# Mutating a minibinder against an ArsR-type protein

The target was an HTH arsR-type domain-containing protein from Actinomycetes.

Target sequence: MPDTFPLSAAKAADLAACHRALGDPVRLRILSVILAAENQESCVNEVAAHFDLTQPTVSHHLKVLHEAKLVNRERRGNWIYYSAAPNIAAMVTRFLPAI

Starting binder: QSMMEILDAVEEMAKTGGEPIYFKLLGLVIALAFRNQLKRELKAAKGDKKKRKKLRAMIKKIEKKIRKVKKELAAAAQ

All structures and effects on binding were computed, not measured, and may be mistaken.

## The middle of helix 2

The first variant combined I30->Y and N36->L. Binder I30 had rested against target V92 and T93, while N36 had hydrogen-bonded to target Q40 and the backbone of target L35. The modelled interface deteriorated. Y30 kept only the contact with V92, and L36 touched Q40 without hydrogen bonding. Leucine's lack of a polar side chain or tyrosine's bulk could have been responsible.

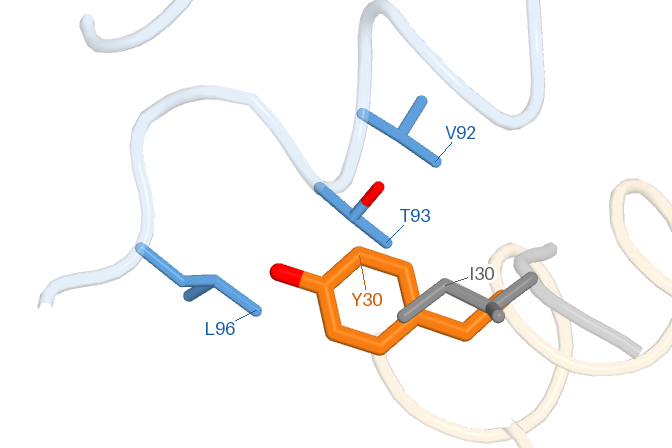
I30->Y beside target V92, T93 and L96, with the old side chain gray, the new one orange and target residues blue. Throughout, dashed lines are the polar contacts of just the one model drawn; only those that persist from model to model count as bonds in the text.

The starting binder next received I30->L, at the same site on target V92 and T93, and K70->R, at a helix 3 position with no lasting target contact. This variant ranked higher and became the parent. L30 lay against V92, and R70 grazed target A36. Leucine's different branching may have suited this nonpolar patch, but the contacts did not clearly explain the gain.

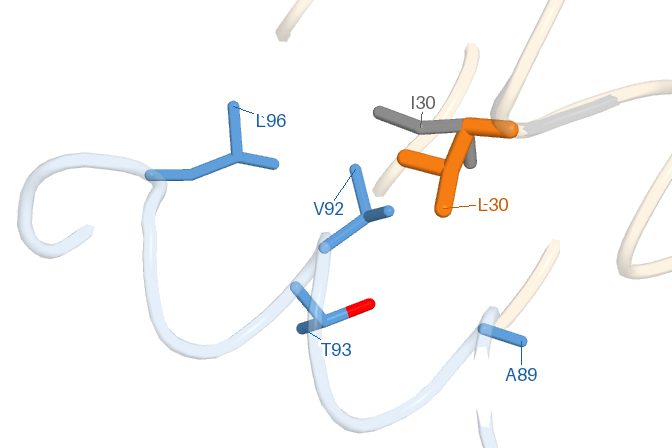
I30->L among target A89, V92, T93 and L96.

## Helix 1 and the target's C-terminal region

A9->T and M13->F changed binder residues that had touched target I99 and P97, respectively. The pair was predicted to diminish binding. F13 stayed on P97, whereas T9 had no stable contact. Threonine's polar, branched side chain may have been a poorer neighbor for I99, although its effect could not be separated from that of F13.

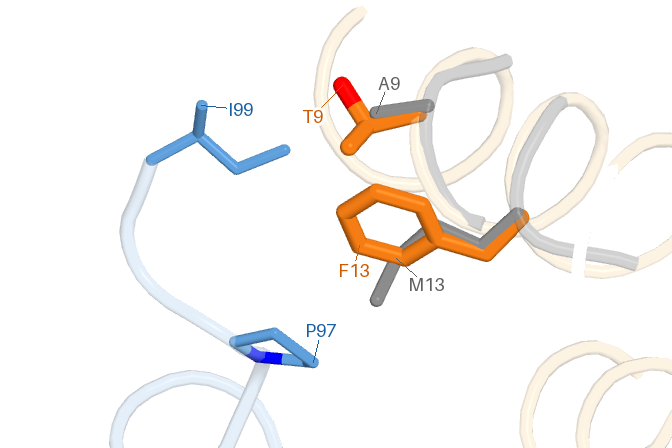
M13->F and A9->T near target P97 and I99.

Another variant paired I6->G with F34->Y. In the parent, I6 had brushed target T93 and L96, and F34 had leaned on target A89. The calculation strongly disfavored the combination. G6 remained marginally in contact, but Y34 no longer held against A89. Glycine may have destabilized helix 1, and tyrosine's hydroxyl may have fitted poorly beside a nonpolar surface.

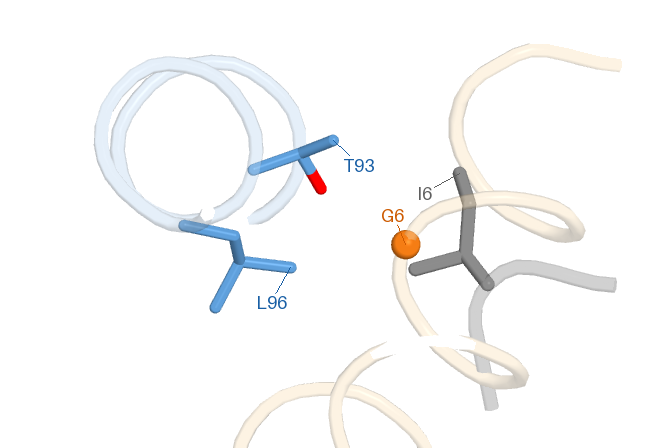
I6->G opposite target T93 and L96.

## The contact face along helix 2

A9->Y, L30->S and N36->Q were made together. Binder A9 had met target I99, L30 had covered target V92, and N36 had touched target Q40 while hydrogen-bonding to the target's L35 backbone. The variant ranked far lower, and it could not be placed reliably on the target. Loss of nonpolar surface at position 30 was one plausible cause, with no contacts available to check it.

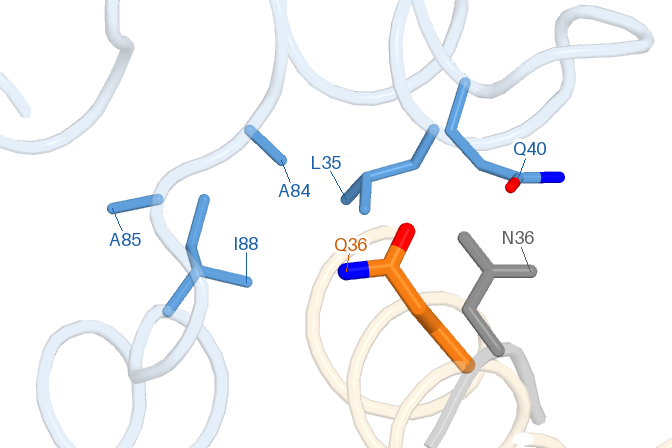
N36->Q with target L35, Q40 and I88.

The mutations A33->K, N36->S and R40->I followed one side of helix 2. Binder A33 had sat against target A89, while N36 and R40 had hydrogen-bonded to the target backbone at L35 and P86. A much weaker binder was expected, and no dependable binding arrangement emerged. Lysine may have crowded alanine's site, while serine shortened one hydrogen-bonding side chain and isoleucine removed another.

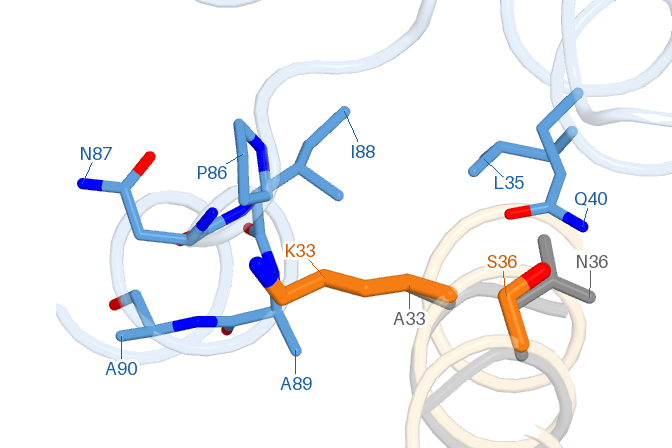
A33->K and N36->S, laid onto the parent's pose, near target L35, Q40, P86 and A89.

A9->M was coupled with V29->F. Binder A9 had contacted target I99, and V29 had nestled among target L28, L31, S32 and L35. The modelled interface deteriorated sharply. F29 reached further, to target L22, I88 and V92, but M9 lost I99, binder V10 and L26 left target L96, and binder A33 left target A89. The ring may have gained its own contacts by prying neighboring surfaces apart.

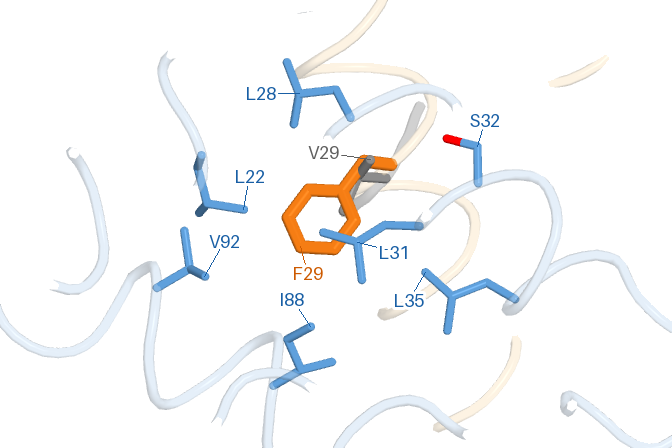
V29->F amid target L22, L28, L31, L35, I88 and V92.

I6->M and A33->Y replaced an isoleucine that had skimmed target T93 and L96 and an alanine that had abutted target A89. Together they were predicted to diminish binding greatly. M6 settled on T93, and Y33 spread over target L35, P86, I88 and A89. Y33 also hydrogen-bonded to the P86 backbone, while binder R40 switched from that backbone to target Q40. The large ring may thus have displaced a useful interaction.

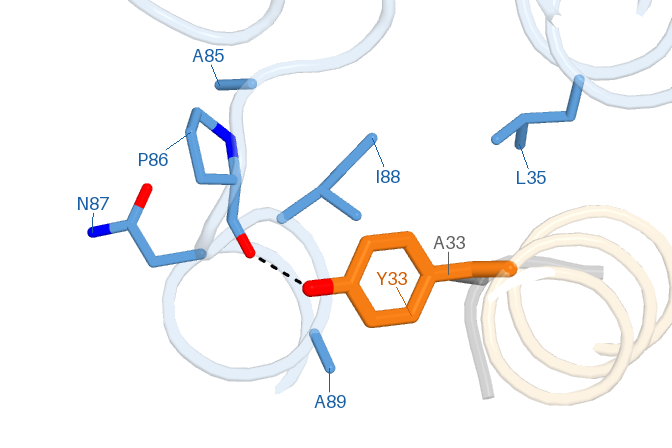
A33->Y beside target L35, P86, I88 and A89.

A further variant carried A9->F, L26->K and L32->N. Binder A9 had adjoined target I99, L26 had lain against target L28, F95 and L96, and L32 against target S32, L35 and A36. It was heavily disfavored by the calculation, which left its position on the target uncertain. Putting charged and polar groups on largely hydrophobic patches probably contributed.

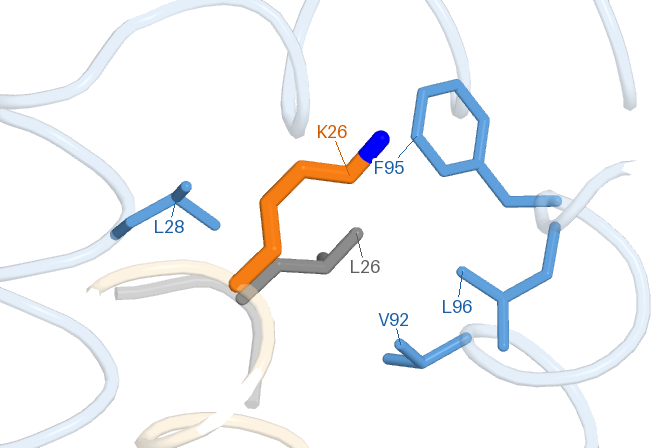
L26->K, superimposed on the parent's pose, with target L28, V92, F95 and L96.

L25->F and L28->G altered the early part of helix 2. Binder L25 had contacted target P25, L28 and R29, and the binder's own L28 had touched target S32. This variant ranked far below the parent and yielded no trustworthy complex. The ring may have fitted poorly, or glycine may have loosened the helix while removing a contact.

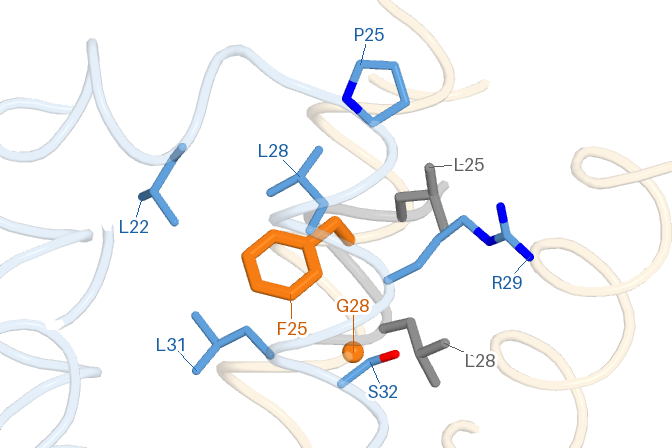
L25->F and L28->G facing target P25, L28, R29 and S32.

## The target's terminus and the adjoining hydrophobic patch

M13->K, E19->K and L38->A came as a set. Binder M13 had touched target P97, whereas loop residue E19 and helix 2 residue L38 had no persistent target contact. The set was predicted to boost binding and was carried forward as the new parent. K13 hydrogen-bonded to the backbone of target I99, binder F23 gained contact with I99, and K19 and A38 stayed off the interface. Because I99 ended the target chain, its carboxylate may have attracted lysine, but no mutation could be credited individually.

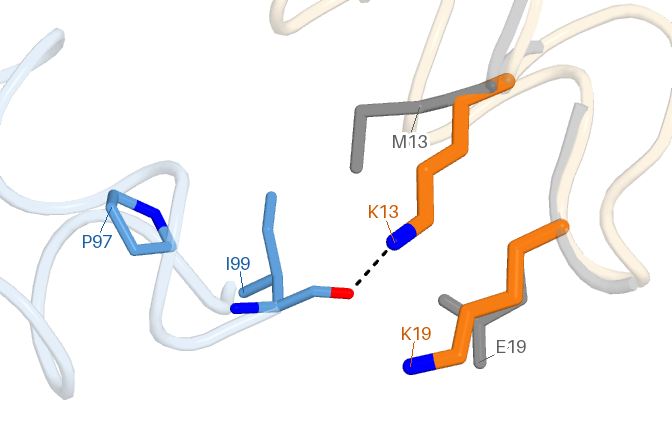
M13->K and E19->K, shown with target P97 and I99.

This parent received I6->L, F23->I and L30->W. Its I6 had lightly touched target T93 and L96, F23 had met target I99, and L30 had rested on target A89 and V92. The result was expected to be a far weaker binder. L6 contacted T93, I23 retained I99, and W30 lay on V92 and hydrogen-bonded to its backbone. However, binder V10 and L26 lost target L96, and binder A33 lost target L35, suggesting that tryptophan's bulk disturbed the surrounding fit.

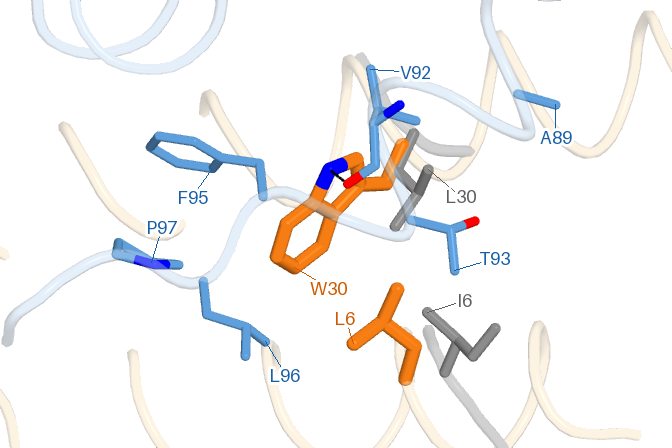
L30->W and I6->L near target A89, V92, T93 and L96.

K13->Q and L30->R replaced the lysine bonded to target I99 and the leucine on target A89 and V92. The modelled interface deteriorated greatly. R30 touched target V92 and L96 and hydrogen-bonded to the V92 backbone, while binder Q13 and F23 lost hold of I99. The new bond probably could not repay the cost of a charge in nonpolar surroundings, and the terminal losses may have added to it.

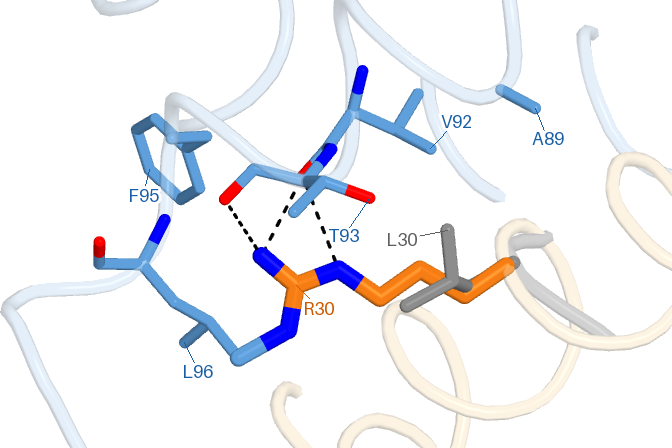
L30->R among target A89, V92 and L96.

L26->F was combined with F34->I and R70->M. Binder L26 had engaged target L28, F95 and L96, F34 had contacted target A89, and R70 had just reached target A36. The calculation disfavored this variant. F26 exchanged F95 for target L22 and V92, I34 only grazed A89, and M70 made no lasting contact. In helix 1, M3 gained target A89 and A90 and V10 gained target I99, but K13 lost its hydrogen bond. These mixed changes pointed to no single cause.

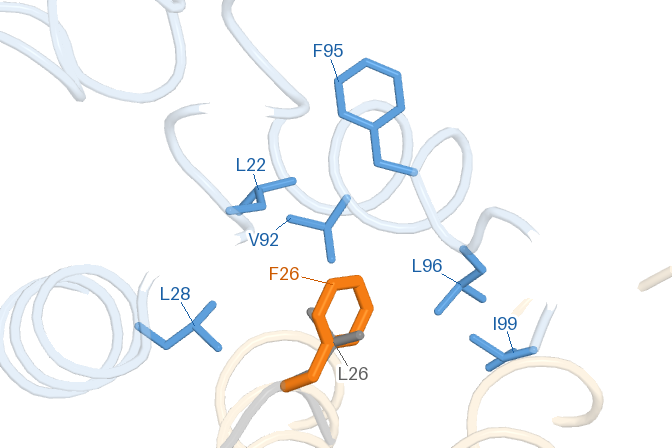
L26->F surrounded by target L22, L28, V92, F95 and L96.

## The edges near target R29 and A89

M3->P, K13->M and L25->D were tried together. In the parent, M3 had no stable target contact, K13 had bonded to the target's I99 backbone, and L25 had lain across target P25, L28 and R29. The ranking was essentially unchanged, and the parent was retained. D25 gave up P25 but formed a salt bridge with R29. P3 remained off the target and M13 only brushed I99, which lost binder F23 but gained binder Q1, I6 and A9. The salt bridge and new packing may have offset the losses.

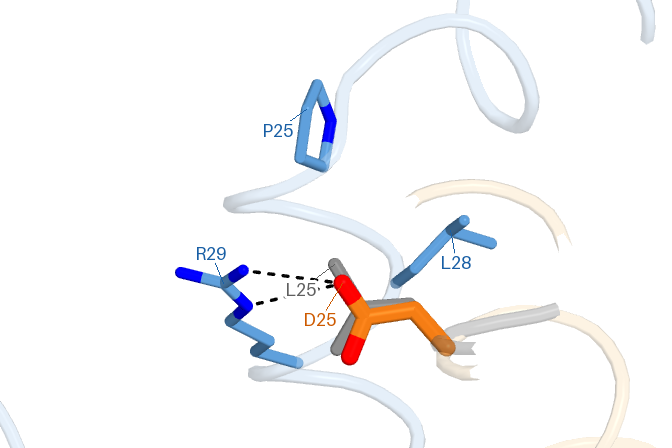
L25->D next to target P25, L28 and R29.

Another variant joined L25->A, at the same site on target P25, L28 and R29, with A33->V and F34->L. Binder A33 had touched target L35 and A89, and F34 had shared A89. Binding was predicted to diminish substantially. A25 kept only target L28, V33 retained alanine's partners, and L34 lost contact. Binder Y22 and L30 gained target P25 and L96, respectively, but binder V10, F23 and L26 lost target L96, I99 and F95. Unlike aspartate, alanine offered R29 no compensating charge, a possible reason alongside the other mutations.

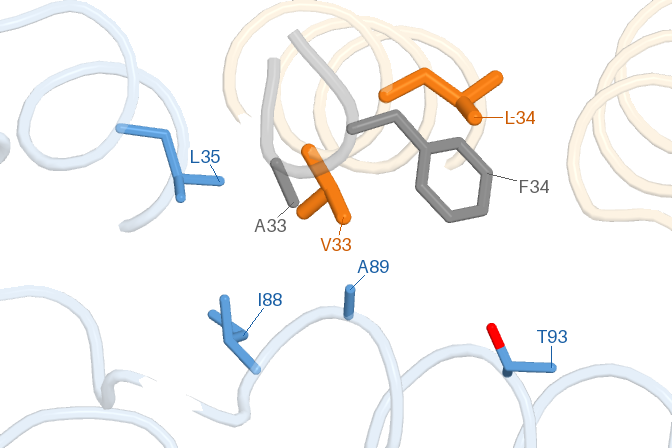
A33->V and F34->L with target L35, I88, A89 and T93.

## The interface as a whole

The best design carried I30->L and K70->R, followed by M13->K, E19->K and L38->A. It ranked far higher than the starting binder.

Final sequence: QSMMEILDAVEEKAKTGGKPIYFKLLGLVLALAFRNQAKRELKAAKGDKKKRKKLRAMIKKIEKKIRKVRKELAAAAQ

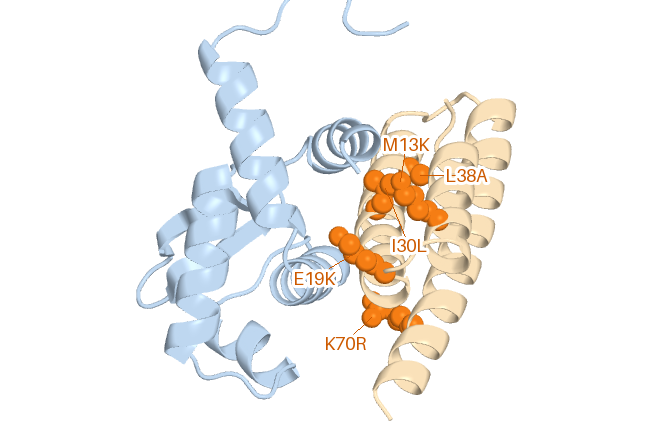
The final complex, with the target pale blue, the binder pale orange and side chains differing from the start as orange spheres.

The predictions favored a helix 2 face of moderately sized aliphatic residues, with binder L26, V29, L30 and L32 covering the surface around target L28, L35, V92 and L96, and a small alanine at position 33. Binder V10, F23, L28 and F34 extended this packing. Position 25 appeared to accept either leucine or an aspartate paired with target R29. Around the edges, the favored design hydrogen-bonded through K13, Y22, N36 and R40 to the target backbone at I99, L22, L35 and P86, respectively, although K13 was replaceable in one combination and Y22 was never varied.

Because every variant combined mutations, preferences at single positions remained inferences. The calculation disfavored variants with aromatic rings at binder positions 26, 29, 30 or 33, polar or charged residues at 26, 30, 32 or 33, replacements for A9, F34 or N36, or glycine within the helices. Overall, it preferred a closely fitted hydrophobic center with polar edges over larger side chains that gained contacts at their neighbors' expense.